Designing a minibinder for UPF0102 protein CP373A1_07090

The target is UPF0102 protein CP373A1_07090 from Clostridium, or possibly one domain of it: MKNMKKLLGNHGEDIAANYYLNNGYTILDRNFLIKKGEMDLIVKKNDVIVFVEVKSRSNNSFGTPCESVTFSKQKNIKYLSKYYLTIHNLYNYYVRYDVAEIYFNYYDNSYKLNIISDAFR

The starting binder is: EPVEIVRKAKPVSVESIRPEDLRDADGRRLRFRRISLEQRPNDDGTPTATLNGTLADSGARVRVVFE

Predicted starting complex, target first:
């Protein structure tokens, strides 16, 4: 079954994961899903675990910033992060929340990758 | 106007760029809070990758062109 939004999201998540891998992180989990929500990407480097929200957009979205994660979404991400750390016994790590935005240009096959480190606390 | 830096190193892809390897004139790491990485299709080996970033401590804008 073709789903353009899902295919676009999957490609964007791969780009984000590869960025963190190339920057010395290891992938702890991808698409961690529970009833309360989903974490797109969870990575680790040294004593820091980073929870990454991945957003993908296409075409004429290049001029529209996808800059903020709503306070409601931030609260949910923090809940999911605490849950994840607890069930995996990941104690004594610093926690960071990043946003990765991928903008695809369908017409020229280019893309732009925005990384906002420590996007909220 | 961002400070412009030219690097003689073509990355395989924008996600292969390592911002933490970038240094200022004093050899100190450039620590970015926000990074935008862009790649255009090339045809003849011309430079195709650019990093635009905002430094975490000063808010200064930096542009790096990879050739």
């Amino acid at each position: 079954m073709k789903n353009m939004k899902k295919l676009l999201g999957n490609h964007g998540e791969d780009i984000a994961a590869n960025y963190y891998l190339n920057n010395g992180y290891t992938i702890l989990d991808r698409n961690f899903l529970i009833k309360k929500g989903e974490m797109d990407l969870i990575v680790k480097k040294n004593d820091v675990i980073v929870f990454v929200e991945v957003k993908s957009r296409s075409n004429n979205s290049f001029g529209t910033p996808c800059e903020s994660v709503t306070f409601s979404k931030q609260k949910n991400i923090k809940y999911l992060s605490k849950y994840y750390l607890t069930i995996h016994n990941l104690y004594n790590y610093y926690v960071r929340y990043d946003v990765a935005e991928i903008y695809f240009n369908y017409y020229d096959n280019s893309y732009k990758l925005n990384i906002i480190s420590d996007a909220f606390r | 106007e961002p400070v412009e830096i030219v690097r003689k190193a073509k990355p395989v892809s924008v996600e292969s760029i390592r911002p933490e390897d970038l240094r200022d004139a004093d050899g100190r790491r450039l620590r970015f809070r926000r990074i935008s990485l862009e790649q255009r299709p090339n045809d003849d080996g011309t430079p195709t990758a650019t990093l635009n970033g905002t430094l975490a401590d000063s808010g200064a804008r930096v542009r790096v062109v990879f050739e």

Every structure and binding effect here comes from modelling the complex and assessing its interface by computer, not from measurement.

1. Problem: With the starting binder as the baseline, what verdict would you give changing its R to M at position 18 and R to A at position 40? Solution: Unfavourable; predicted binding goes down. In the binder's loop, R18 hydrogen bonds to the backbone of target N22 and rests against N23. Methionine touches N22 but has no side-chain donor for that bond. Binder A40 also gives up a light contact with target S110, so either change may be responsible. The baseline stays.

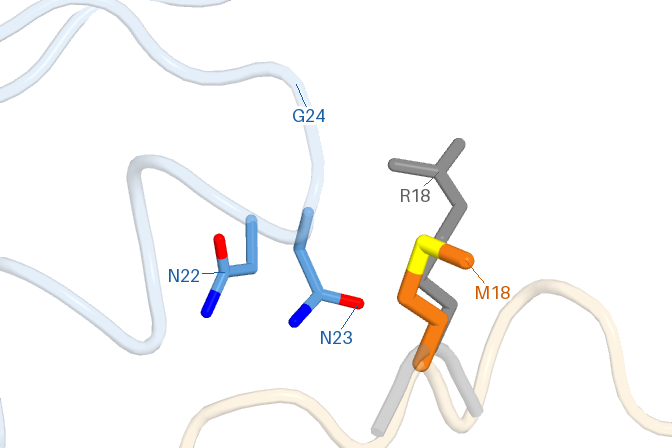
R to M at binder position 18, with the old side chain gray, the new one orange and target N22, N23 and G24 blue. Here and below, any dashes link polar atoms that lie close in one sampled model; the text follows the consensus of the predictions, so the two can differ.

2. Problem: What's the likely effect of R to Y at position 18 alone? Solution: Likely a large loss in binding. The binder can no longer be placed reliably on the target. A rigid ring is probably a poor substitute for the flexible arginine that reaches the backbone of target N22. The change is dropped.

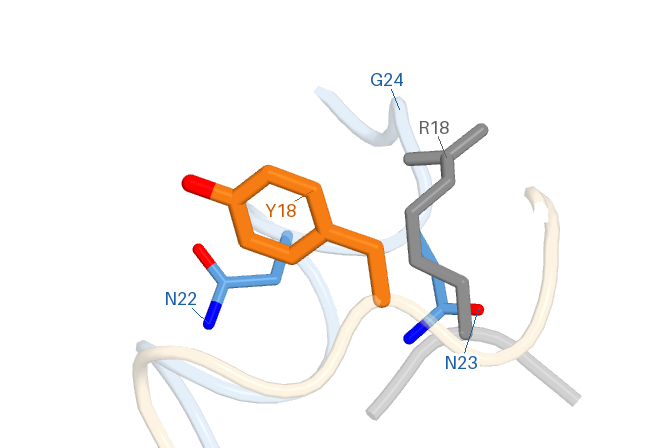
R to Y at position 18, beside target N22, N23 and G24.

3. Problem: Does the binder attach better after K to S at position 10, E to A at 15, F to Y at 32 and R to Y at 34? Solution: No, it is predicted to attach far less well, and its placement is uncertain. Binder K10 and F32 have no stable contacts, while R34 lies against target I116. Binder E15 meets target I15, N18 and Y19 and hydrogen bonds to Y111. Alanine lacks that reach and polarity, making it a plausible but unproven cause. The baseline stays.

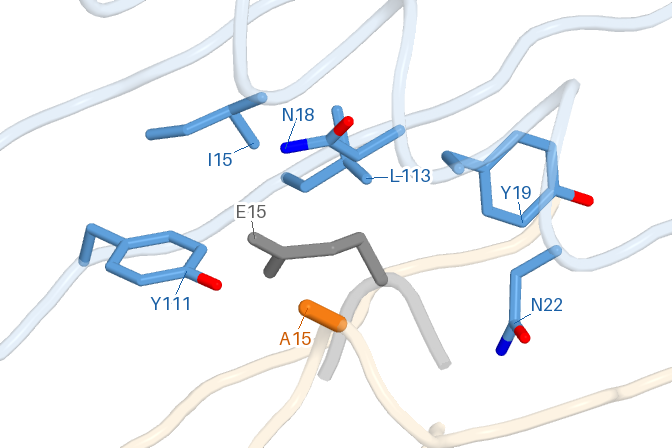
E to A at position 15, among target I15, N18, Y19 and Y111.

4. Problem: What verdict would you give S to L at position 13, R to L at 33, S to H at 36 and L to I at 37? Solution: Unfavourable; predicted binding drops sharply, with no dependable pose. Binder S13 only grazes target Y111, but the others lie in the binder's second strand. There R33 and L37 pair backbones with target S117 and L113, and S36 hydrogen bonds to target N114. New side-chain shapes may disturb this pairing. None is kept.

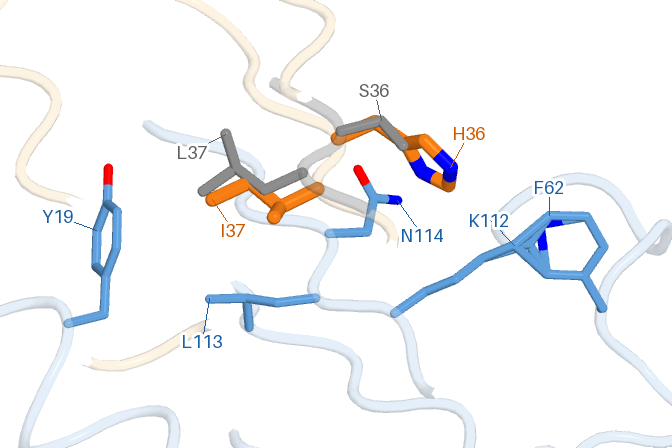
L to I at position 37 and S to H at 36, near target Y19, L113 and N114.

5. Problem: What's the likely effect of I to W at position 17, E to H at 20, R to I at 34 and S to T at 36? Solution: Likely a large loss in binding. In the baseline these positions contact target N23, K45, I116 and N114, respectively. Histidine removes the negative charge behind the K45 salt bridge, and tryptophan adds bulk, but no reliable complex emerges to show what matters. The baseline holds.

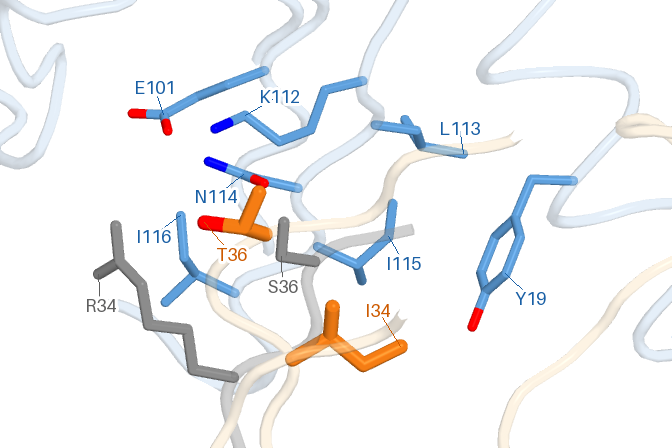
R to I at position 34 and S to T at 36, laid onto the earlier pose near target N114, I115 and I116.

6. Problem: Could you say whether the binder attaches better after P to L at position 19 and N to D at 52? Solution: Yes, it is predicted to attach better. Binder P19 rests on target Y19, whereas L19 makes a backbone hydrogen bond to target N23. Replacing proline frees a backbone NH and loosens the loop, which may explain this. Elsewhere, binder P41 settles against target N109 and S110, and binder E20 loses its salt bridge. D52, in the binder's third strand, has no steady contact, though a contribution cannot be excluded. This variant becomes the baseline.

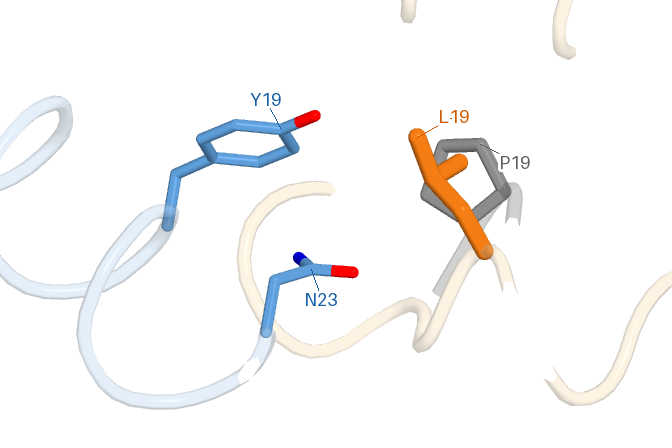
P to L at position 19, beside target Y19 and N23.

7. Problem: What verdict would you give S to M at position 13, E to W at 15, R to N at 34 and I to M at 35? Solution: Unfavourable; predicted binding falls steeply, and the pose is unresolved. Tryptophan may crowd the site that binder E15 occupies, while flexible methionine may fit target Y19 and I115 less snugly than binder I35 does. All are discarded.

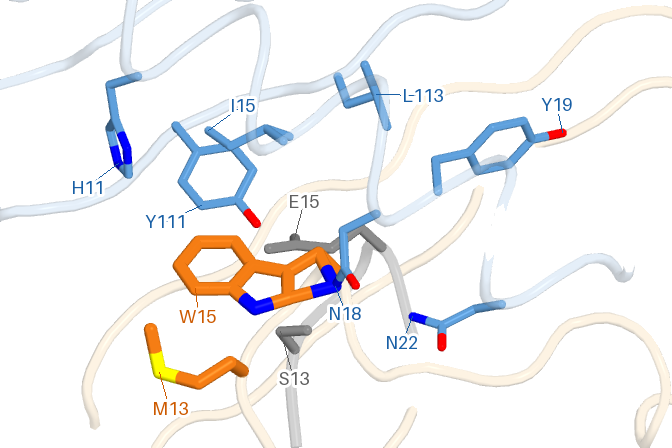
E to W at position 15 and S to M at 13, near target I15, N18, Y19 and Y111.

8. Problem: What's the likely effect of I to H at position 17, R to Y at 18, S to F at 36 and R to L at 40? Solution: Likely a large loss in binding, with no trustworthy placement. Binder Y18 is already unfavourable alone in variant 2. In addition, phenylalanine lacks the serine hydroxyl for bonding to target N114, and leucine cannot keep the salt bridge that binder R40 now makes with target D108. The baseline stays.

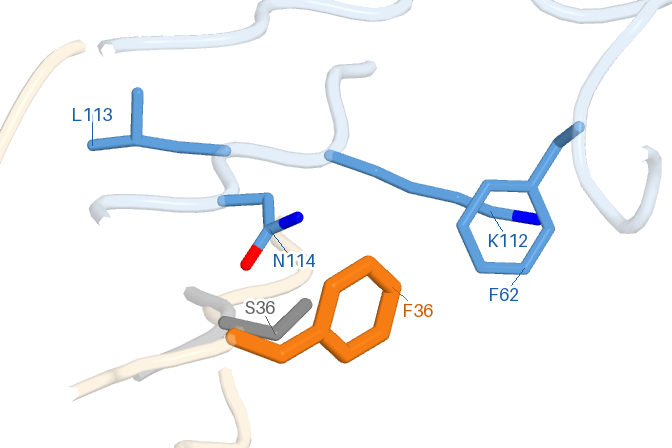
S to F at position 36, near target F62, K112, L113 and N114.

9. Problem: Does the binder attach better after E to I at position 15 and R to H at 18? Solution: No, it is predicted to attach far less well, and no clear pose emerges. Binder R18 only brushes target N22 and N23 in this baseline. That points tentatively to position 15, where isoleucine cannot reproduce the hydrogen bond to target Y111. Neither change is kept.

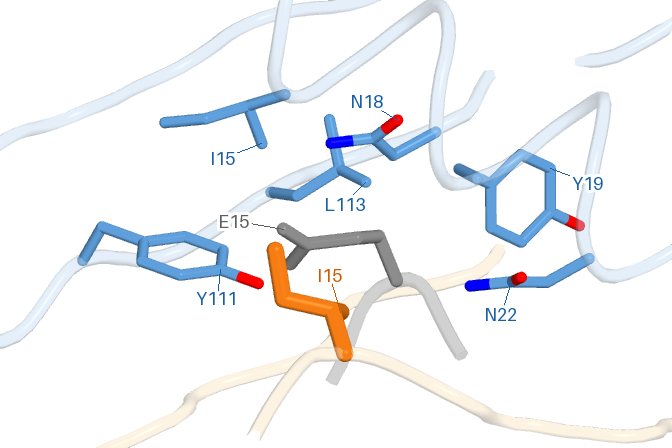
E to I at position 15, among target I15, N18, Y19 and Y111.

10. Problem: What verdict would you give E to A at position 15, I to V at 17, R to T at 18 and R to Y at 34? Solution: Unfavourable; predicted binding goes down. The binder docks differently: its V17 lies against target L21 and pairs backbones with I27, and its T18 hydrogen bonds to target T26. The former contacts of binder E15 and R34 are gone, and the new arrangement apparently fails to make up for them. The baseline holds.

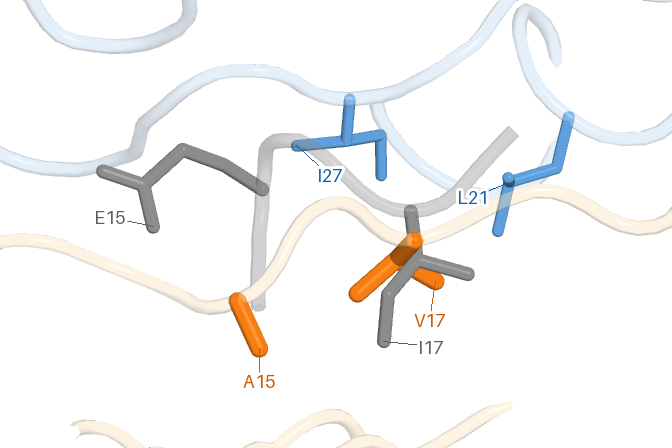
E to A at position 15 and I to V at 17, with the old binder laid onto the new pose near target L21 and I27.

11. Problem: What's the likely effect of S to A at position 16? Solution: Likely no real change in binding. Either residue at this loop position only skims target N22, so the serine hydroxyl seems to contribute little. The baseline keeps S16.

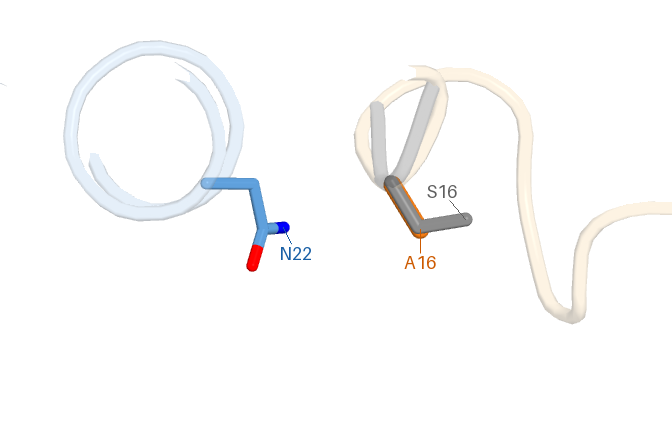
S to A at position 16, beside target N22.

12. Problem: Could you say whether the binder attaches better after S to Y at position 36? Solution: No, it is predicted to attach far less well. Tyrosine leans on target K112 and N114 and hydrogen bonds to K112, but serine's bond to N114 disappears. Binder E38 gains contact with target K112, while binder P41 leaves target N109 and S110. The large ring may shift the strand, so that new local contacts come at a cost farther along. The change is dropped.

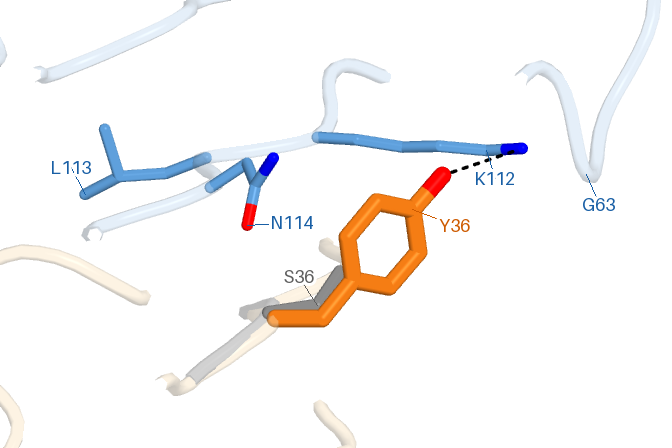
S to Y at position 36, near target G63, K112, L113 and N114.

13. Problem: What verdict would you give L to P at position 19, D to E at 21, R to P at 31 and L to A at 37? Solution: Unfavourable; predicted binding drops sharply, leaving the pose in doubt. Binder D21 and R31 have no lasting contacts. Proline at 19 may undo the backbone bond to target N23, and alanine is probably too short to cover target Y19 and L113 as binder L37 does. The baseline stays.

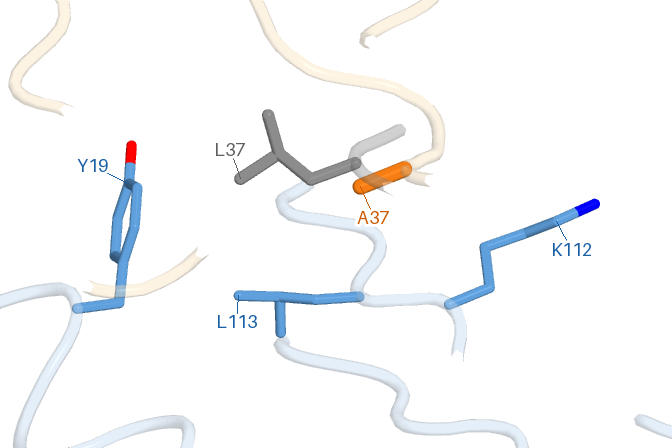
L to A at position 37, laid onto the earlier pose near target Y19, K112 and L113.

14. Problem: What's the likely effect of I to T at position 35? Solution: Likely a large loss in binding. Threonine keeps the backbone pairing with target I115 but loses isoleucine's packing against Y19 and I115. Binder R34 and L37 also lose contact with target I116 and Y19, respectively, and binder Q39 loses a hydrogen bond to target Y111. The returning salt bridge from binder E20 to target K45 does not compensate. Strand pairing seems to need hydrophobic support here, and I35 stays.

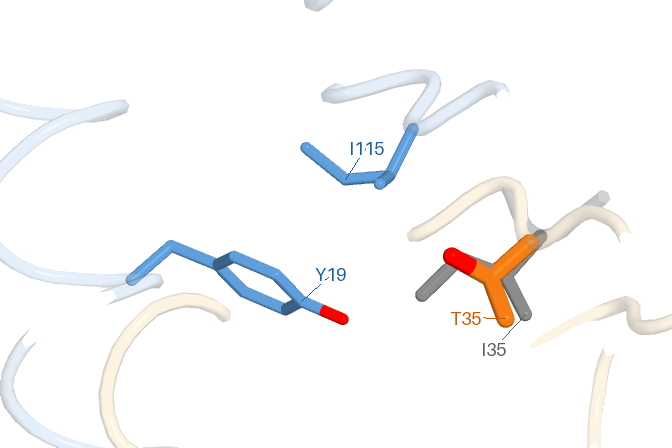
I to T at position 35, beside target Y19 and I115.

15. Problem: Does the binder attach better after I to V at position 17, R to Y at 18, R to Y at 33 and E to D at 38? Solution: No, it is predicted to attach far less well, without a settled pose. Binder I17 and R33 bond through their backbones to target N23 and S117, and binder E38 only grazes target Y111 and K112. These contacts explain little, though variant 2 makes binder Y18 a suspect. None is kept.

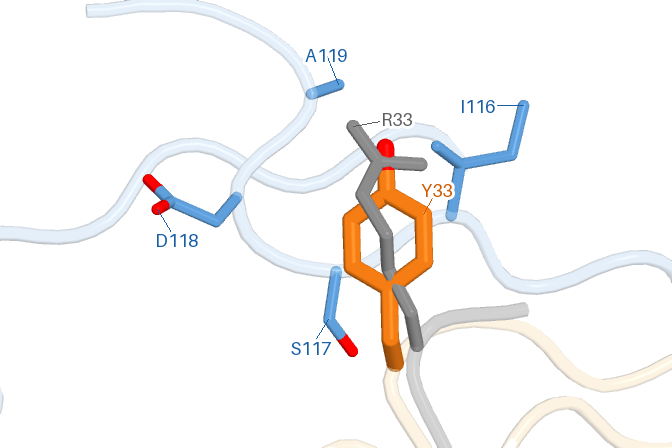
R to Y at position 33, near target I116, S117, D118 and A119.

16. Problem: What verdict would you give Q to L at position 39? Solution: Favourable; predicted binding goes up. This strand position keeps its backbone pairing and packing with target Y111 but gives up glutamine's side-chain hydrogen bond. Binder V14 gains a backbone hydrogen bond to that tyrosine, and binder E38 settles against target K112. Leucine plausibly suits the aromatic ring while leaving its hydroxyl available to the binder's loop. This variant becomes the baseline.

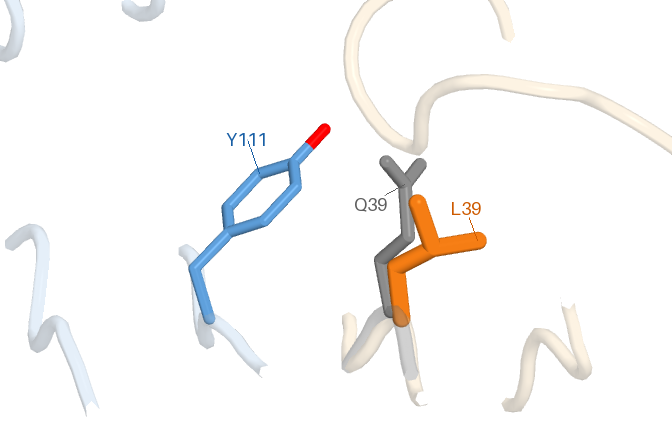
Q to L at position 39, beside target Y111.

17. Problem: What's the likely effect of E to A at position 15, R to T at 18, L to R at 19 and I to T at 35? Solution: Likely a large loss in binding, with no reliable placement. Binder T35 is already costly alone, and shortening E15 probably strips further packing from target Y19. The roles of binder positions 18 and 19, near target N23, cannot be separated out. The baseline holds.

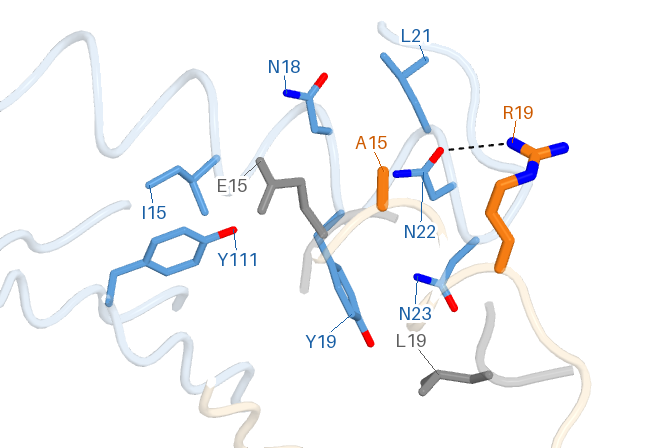
E to A at position 15 and L to R at 19, near target Y19, N22, N23 and Y111.

18. Problem: Could you say whether the binder attaches better after E to R at position 4, V to N at 12, S to A at 16 and E to D at 20? Solution: Yes, it is predicted to attach better. Binder positions 4 and 12 have no steady contacts before or after. Binder A16, neutral alone earlier, still skims target N22, and binder D20 comes lightly against target N23 and K45. These contacts do not explain the gain, and no single change can be credited. All are carried forward.

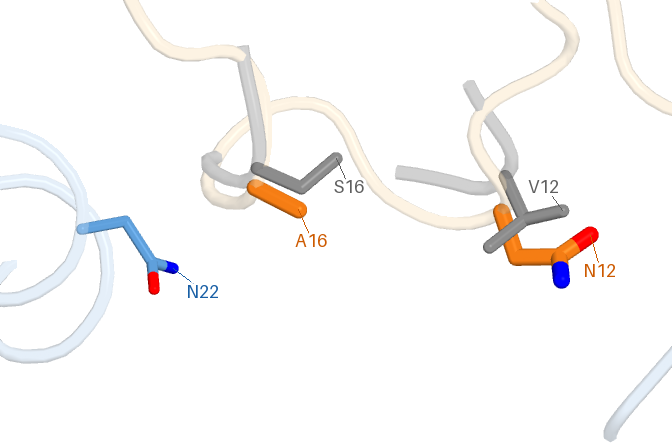
S to A at position 16 and V to N at 12, with target N22.

Variant 18 is the best design overall, with far better predicted binding than the start and a confidently modelled interface. It also carries the changes from variants 6 and 16, giving: EPVRIVRKAKPNSVEAIRLDDLRDADGRRLRFRRISLELRPNDDGTPTATLDGTLADSGARVRVVFE

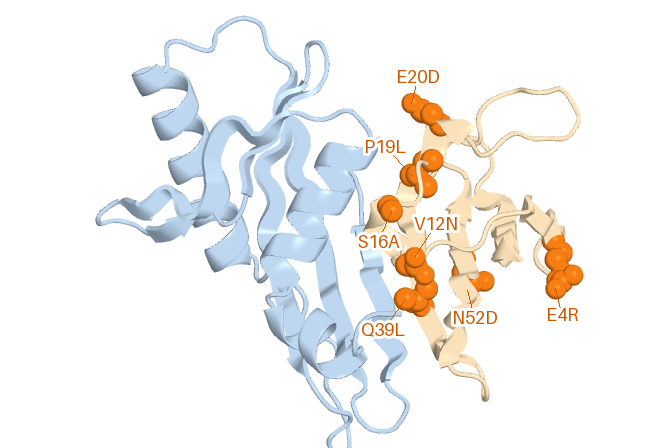
The final complex, with the target pale blue, the binder pale orange and side chains that differ from the start as orange spheres.

For this target, the predictions favour a binder strand whose positions 33, 35, 37 and 39 pair backbones with target S117, I115, L113 and Y111. Hydrophobic side chains support that pairing: binder I35 and L37 against target Y19, and binder L39 against target Y111. They also favour a small serine at binder position 36 for target N114, with binder R40 and P41 meeting target D108 to S110.

In the binder's loop, the favoured arrangement has E15 reaching between the target's helix and Y111, and the backbones of I17 and L19 bonding to target N23. Binder position 16 accepts serine or alanine. The clearest things to avoid in the binder are tyrosine at 18 or 36 and threonine at 35, each predicted to be very costly alone. Replacing E15 or L37 also looks risky, although that evidence comes only from combined changes.